Designing an antibody against a BRCT domain-containing protein

The target is a BRCT domain-containing protein from Limosilactobacillus fermentum: MKRTGLQLLAFSNEIVLFTGTLTGYTRSEAQQLVLTAGGRVLNYCSSTVTLLVVGVIDKGLFEPPTTHKLTWALTHEIKLIGEAEFKQLIQNS

The starting antibody Fv, numbered sequentially along each chain: VH: QVQLQESGPGLVKPSETLSLTCTVSGGYDEIYRWSWIRQPPGKGLEWIGYIFSTEVTHYNPSLKSRVTISVDTAKNQFSLNLNSVTAADTAVYYCARLPLRVFFILPSDPDPNVWGQGTPVTVSS VL: DIVMTQSPLSLPVTPGEPASMSCRSSQSSSYFSGISYLDWYLQKPGQSPQLLIYLVSNRASGVSDRFSGSGSGTNFTLKISRVEAEDVGVYYCMQDGEFTFTFGPGTKVDIK

Every structure and binding verdict here comes from computation, not from experimental measurement.

1. Q: Would a mutant with heavy-chain R101K and light-chain Y37F bind more weakly or more strongly than its parent, the starting design? A: More weakly, by prediction, so the parent stays. Heavy-chain R101 has no stable contact, but light-chain Y37, in CDR-L1, hydrogen-bonds to target E85. Phenylalanine lacks the hydroxyl for that bond, a plausible cause, though the mutant cannot be placed reliably enough to check.

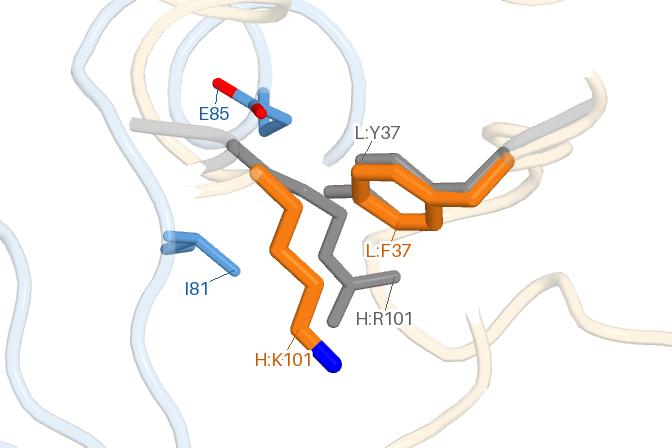
Light-chain Y37F and heavy-chain R101K laid onto the parent's pose near target I81 and E85, with old side chains gray, new ones orange and target residues blue. Throughout, dashed lines are the polar contacts of just the one model drawn; the discussion ignores those that don't recur across predictions.

2. Q: How do heavy-chain F104K and I105L rate: helpful, harmful or neutral? A: Helpful in the model, and this mutant becomes the parent. Neither original CDR-H3 residue holds onto the target. The lysine doesn't either, but the leucine reaches target A84, on a helix. Its different branching may suit that small nonpolar surface, although either mutation could be responsible.

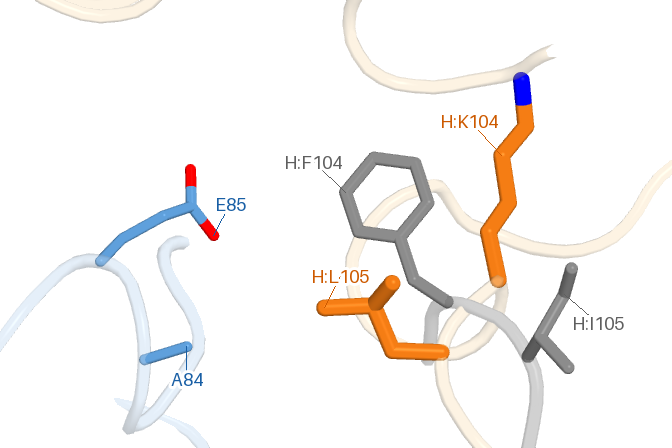
Heavy-chain I105L and F104K with target A84 and E85.

3. Q: Do heavy-chain E30D and S53N make a better or a worse binder? A: A better one, as predicted, and both carry forward. In CDR-H1, heavy-chain D30 forms a salt bridge with target K59 that the longer glutamate did not, perhaps because its charge is better placed. Heavy-chain position 53 stays unengaged, while light-chain S33 gains a hydrogen bond to target E85.

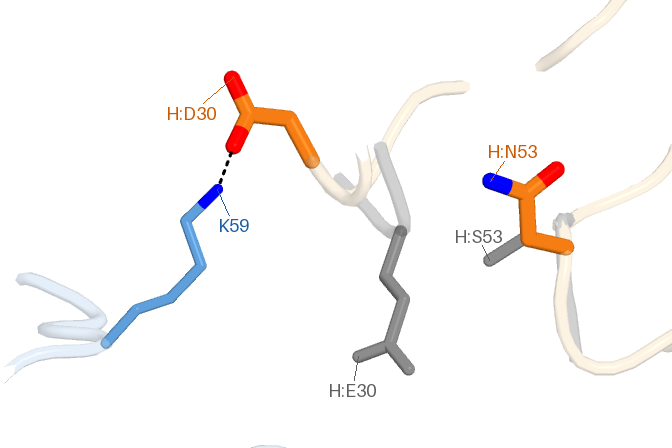
Heavy-chain E30D and S53N near target K59, with the old binder laid onto the new pose.

4. Q: Is heavy-chain E55D likely to hurt the interaction? A: No, it is expected to help, and it joins the parent. The CDR-H2 glutamate has no lasting contact, and the aspartate only grazes target T71. However, heavy-chain F52 now meets target L70 and T71, and heavy-chain I31 meets target K59. The shorter side chain may let its neighbors settle closer.

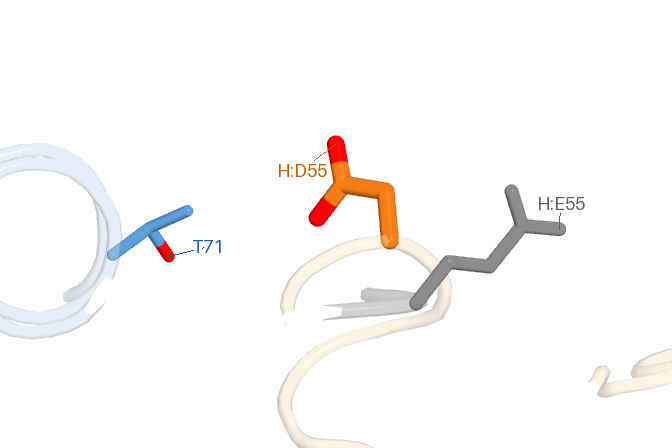
Heavy-chain E55D beside target T71.

5. Q: Would light-chain Y31H and F32L weaken or strengthen binding? A: Probably neither; the prediction is roughly equal, and the parent stays. Histidine rests against target K79 as tyrosine does. Leucine keeps phenylalanine's contact with target L89 and adds target E14 and L51. A ring replaces a ring and a hydrophobe replaces a hydrophobe, which may be why little changes.

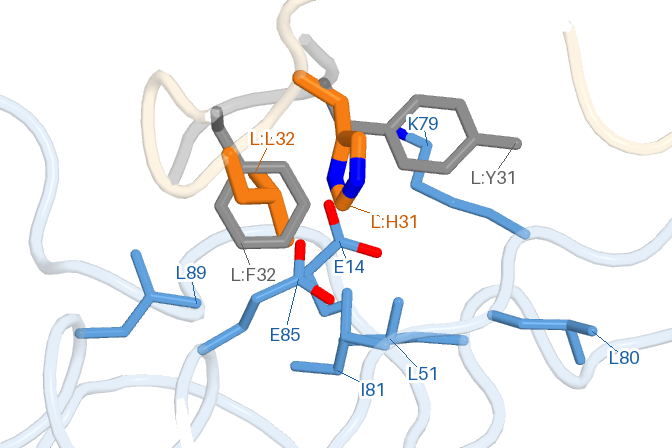
Light-chain F32L and Y31H with target E14, L51, K79, I81 and L89.

6. Q: Do heavy-chain F103L and light-chain E98H help, hurt or do neither? A: They help, computationally, giving a new parent. Each keeps its partners: target V54 and I57 for the leucine, target L80 for the histidine. The gains come further along CDR-H3, where heavy-chain K104 touches target V56 and forms a backbone hydrogen bond with target I57, which heavy-chain L105 also meets. Heavy-chain F52 loses target T71 and heavy-chain V102 loses target G82. The smaller leucine may let the loops lie closer, but removing an acid beside target L80 could also matter.

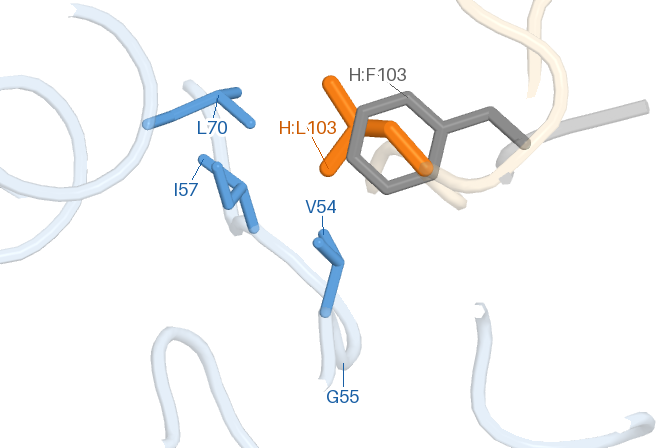
Heavy-chain F103L among target V54, G55, I57 and L70.

7. Q: Is the binder better or worse with heavy-chain V56A and light-chain G34D? A: Neither; modelled binding is comparable, and neither mutation is kept. The CDR-H2 valine sits against target T71 and L74, which alanine only brushes. Meanwhile light-chain position 34 goes from skimming target Q88 to a firm contact with a backbone hydrogen bond. Gains and losses may cancel, including a broken salt bridge from heavy-chain D29 to target K59.

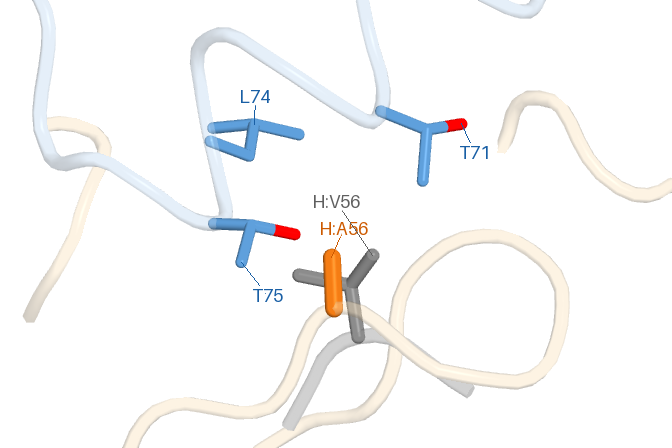
Heavy-chain V56A near target T71, L74 and T75.

8. Q: Are light-chain G34P and Y37A likely to hurt? A: Yes, the predicted loss is large, and both are dropped. Alanine gives up the tyrosine's hydrogen bond to target E85, and proline loses glycine's faint contacts with target E85 and Q88. Proline also restricts the backbone, so it may distort CDR-L1. The damage reaches CDR-H3, where heavy-chain L103 leaves target V54 and heavy-chain L105 leaves target I57.

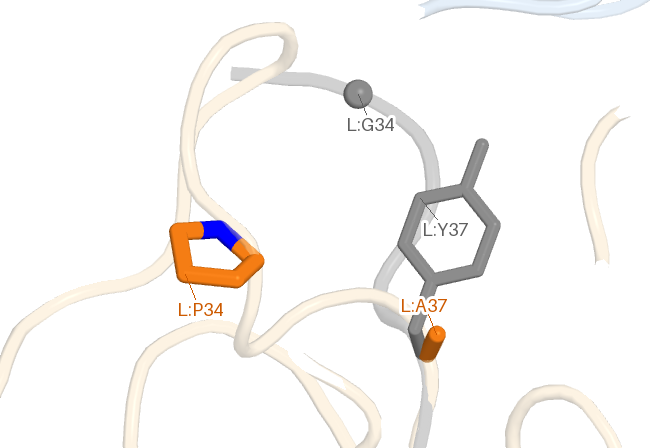
Light-chain G34P and Y37A, with the old binder laid onto the new pose and no target residue close enough to draw.

9. Q: Would light-chain F32L alone bind more weakly or more strongly than the parent? A: About equally, the model suggests, so the parent stands. Phenylalanine lies against target E14, L51, I81 and L89, while this time leucine makes no consistent contact. Light-chain Y37 adds contact with target E85. The phenylalanine's patch seems to contribute less than its appearance suggests.

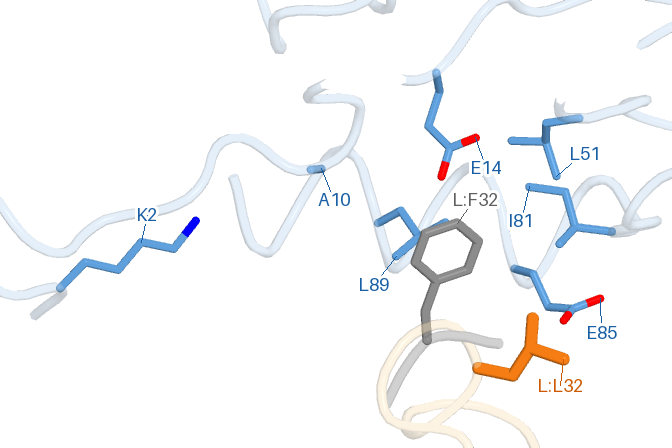
Light-chain F32L with target E14, L51, I81 and L89.

10. Q: What is the rating for heavy-chain Y32K and V102T: helps, hurts or neutral? A: Hurts, by a wide predicted margin, and both are discarded. The tyrosine lightly touches target K59, so lysine puts one positive charge beside another. In CDR-H3, valine nestles among target V54, L80 and I81; threonine brings a hydroxyl to this greasy patch and loses target V54. Heavy-chain L100 also leaves target L74. Repulsion and poorer hydrophobic fit are both plausible causes.

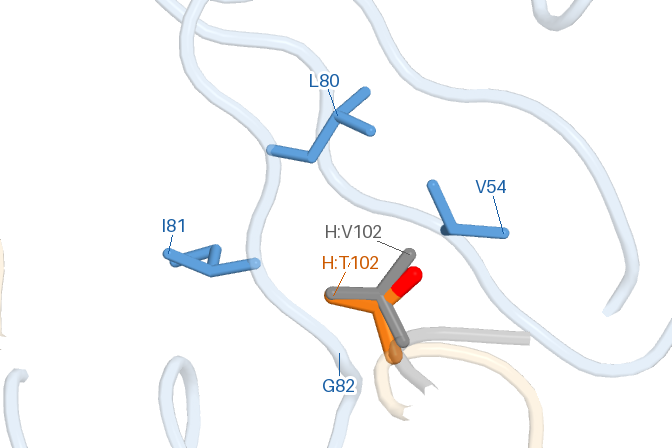
Heavy-chain V102T among target V54, L80, I81 and G82.

11. Q: Do heavy-chain L105G and light-chain Y31S yield a better binder or a worse one? A: A worse one, by prediction, leaving the parent in place. Glycine gives up leucine's contacts with target I57 and K59, and neighboring heavy-chain K104 loses its backbone bond to target I57, perhaps because the loop loosens. Serine trades tyrosine's contacts with target K79 and L80 for a hydrogen bond to target E85, apparently too little compensation.

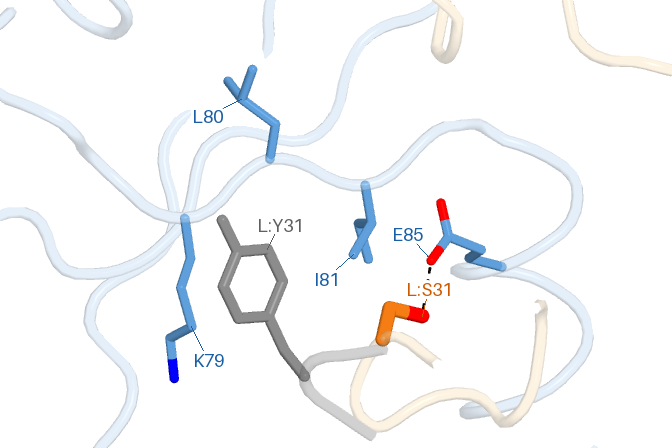
Light-chain Y31S with target K79, L80, I81 and E85.

12. Q: Should heavy-chain D30G and I31L harm the interaction? A: No, they are predicted to help, and this mutant takes over as parent. Heavy-chain D30 is by now unengaged, with heavy-chain D29 supplying the salt bridge, and glycine makes no contact either. Leucine meets target K59 as isoleucine does. Heavy-chain F52 regains target T71 and light-chain Y37 adds contact with target E85, while heavy-chain N53 loses a hydrogen bond to target T71. These contacts don't clearly explain the gain.

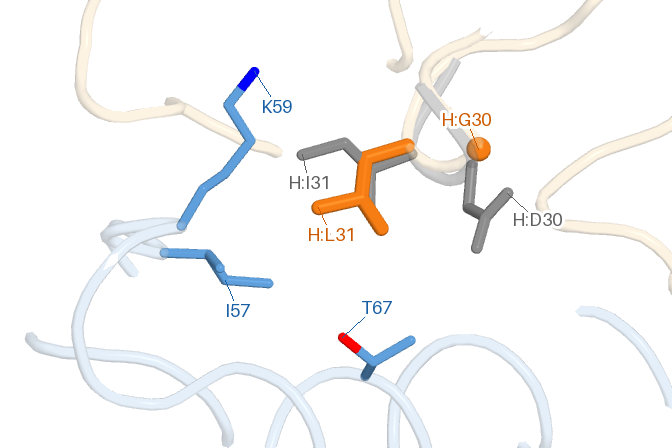
Heavy-chain I31L and D30G near target I57, K59 and T67.

13. Q: Would light-chain Y31R with F32L bind more weakly or more strongly? A: More weakly, the computation indicates, and the parent is retained. Arginine keeps tyrosine's contact with target K79 but loses target L80, while leucine swaps target I81 for K79. The antibody shifts, breaking the salt bridge from heavy-chain D29 to target K59. Since F32L alone is neutral in an earlier parent, suspicion falls on the arginine's positive charge beside a lysine.

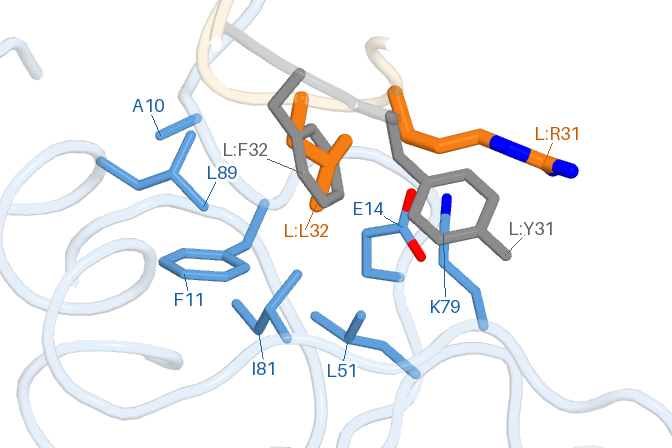
Light-chain F32L and Y31R with target E14, L51, K79, I81 and L89.

14. Q: Are light-chain G34I and F99Y helpful, harmful or neutral? A: Neutral in the prediction, so neither is adopted. Isoleucine reaches target E85, Q88 and L89, where glycine only skims target Q88. In CDR-L3, tyrosine keeps phenylalanine's contacts with target L74, E77 and L80 and hydrogen-bonds to the backbone of target I78. Light-chain Y37 loses some contact with target E85, which may offset these additions.

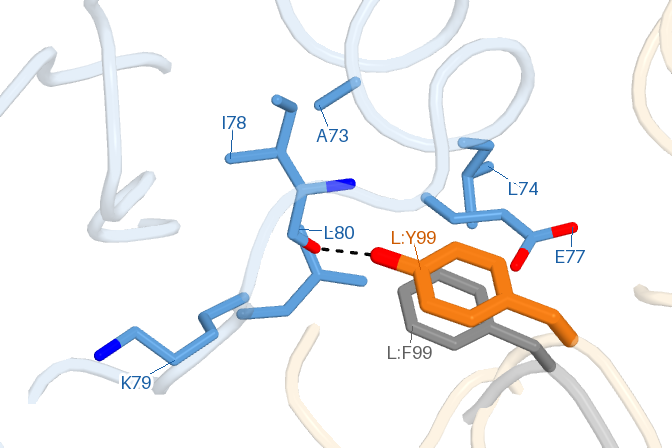
Light-chain F99Y with target L74, E77, I78 and L80.

15. Q: Does light-chain F32M make the binder better or worse? A: Neither; expected binding is comparable, and the parent is unchanged. Methionine only grazes target A10 and L89, giving up phenylalanine's broader contact. Light-chain Y31 picks up target I81 and light-chain S33 picks up target E85, so the neighbors may compensate. Again, the ring looks dispensable.

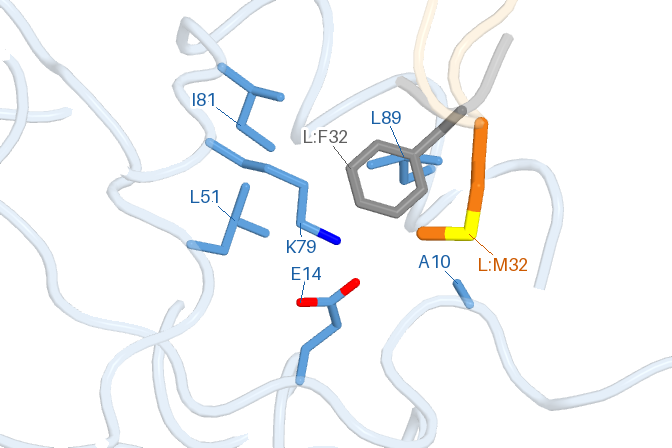
Light-chain F32M with target A10, E14, L51, I81 and L89.

16. Q: Are heavy-chain L31V and light-chain S30R likely to damage the interaction? A: Yes, severely in the model, and both are left behind. Valine contacts target P65 instead of the leucine's partner, target K59. The heavy-chain D29 salt bridge goes too, and heavy-chain F52 and N53 leave target T71. Arginine, like serine, hardly reaches target E85. Valine may be too short to hold CDR-H1 in place, though the arginine cannot be cleared.

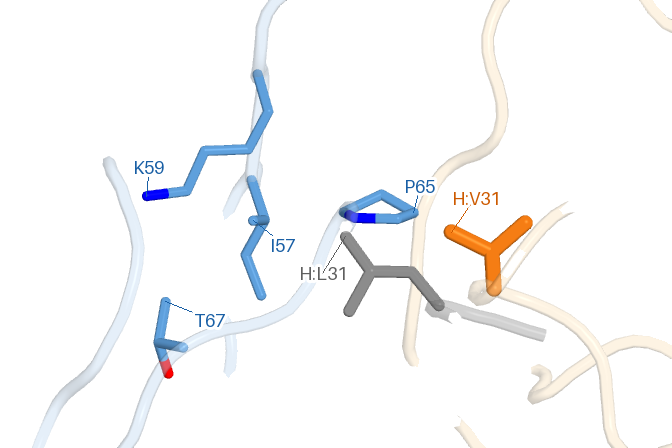
Heavy-chain L31V near target I57, K59, P65 and T67.

17. Q: Would heavy-chain L103Q and P107Y weaken or strengthen binding? A: Weaken it greatly, by prediction, so the parent stays. Glutamine hydrogen-bonds to the backbone of target I57 but abandons leucine's nonpolar contacts with target V54, I57 and L70. Tyrosine loses proline's contact with target K59. The antibody moves, and the heavy-chain D29 salt bridge breaks. A polar group in a hydrophobic site and the loss of proline's rigidity could each unsettle CDR-H3.

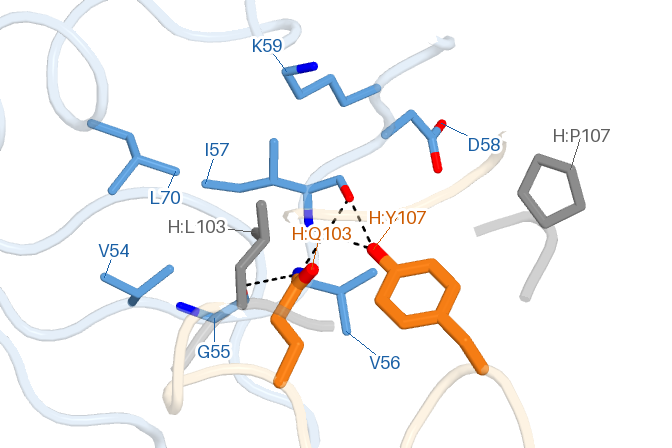
Heavy-chain L103Q and P107Y with target V54, I57, K59 and L70.

The best design overall is mutant 12, with a confidently modelled interface and far better predicted binding than the start. It carries heavy-chain E30G, I31L, S53N, E55D, F103L, F104K and I105L, plus light-chain E98H: VH: QVQLQESGPGLVKPSETLSLTCTVSGGYDGLYRWSWIRQPPGKGLEWIGYIFNTDVTHYNPSLKSRVTISVDTAKNQFSLNLNSVTAADTAVYYCARLPLRVLKLLPSDPDPNVWGQGTPVTVSS VL: DIVMTQSPLSLPVTPGEPASMSCRSSQSSSYFSGISYLDWYLQKPGQSPQLLIYLVSNRASGVSDRFSGSGSGTNFTLKISRVEAEDVGVYYCMQDGHFTFTFGPGTKVDIK

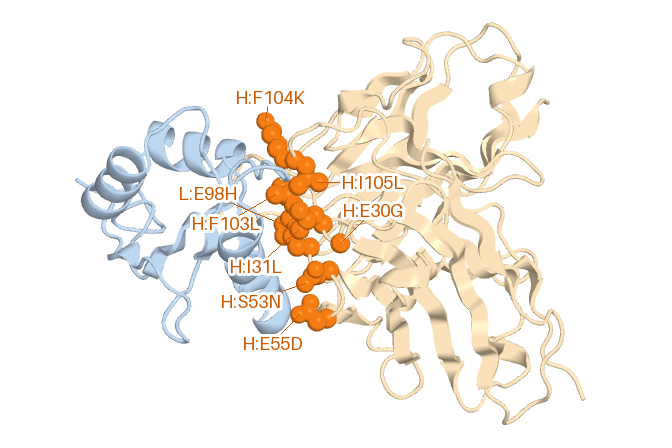
The final complex, with the target pale blue, the binder pale orange and side chains that differ from the start as orange spheres.

So what does this target want? The predictions favor a hydrophobic CDR-H3: valine at heavy-chain 102 against target V54, L80 and I81, and leucine at heavy-chain 103 against target V54, I57 and L70. Heavy-chain K104, L105, L106 and P107 follow target residues 56 to 59, secured partly by backbone hydrogen bonds. Nonpolar heavy-chain F52 and L100 cover the helix at target L70 and L74.

Around that core, the models favor an acid at heavy-chain 29 and leucine at heavy-chain 31 for target K59, the short aspartate at heavy-chain 55, and tyrosine at light-chain 37 to hydrogen-bond with target E85. Rings at light-chain 31 and 99 suit the area around target L80, while light-chain 32 tolerates phenylalanine, leucine or methionine.

The predictions argue against positive charges beside target K59 or K79, polar residues at heavy-chain 102 and 103, shrinking heavy-chain 31 or 105, and removing the hydroxyl of light-chain Y37. Each of these warnings comes from paired mutations, so the blame remains an inference.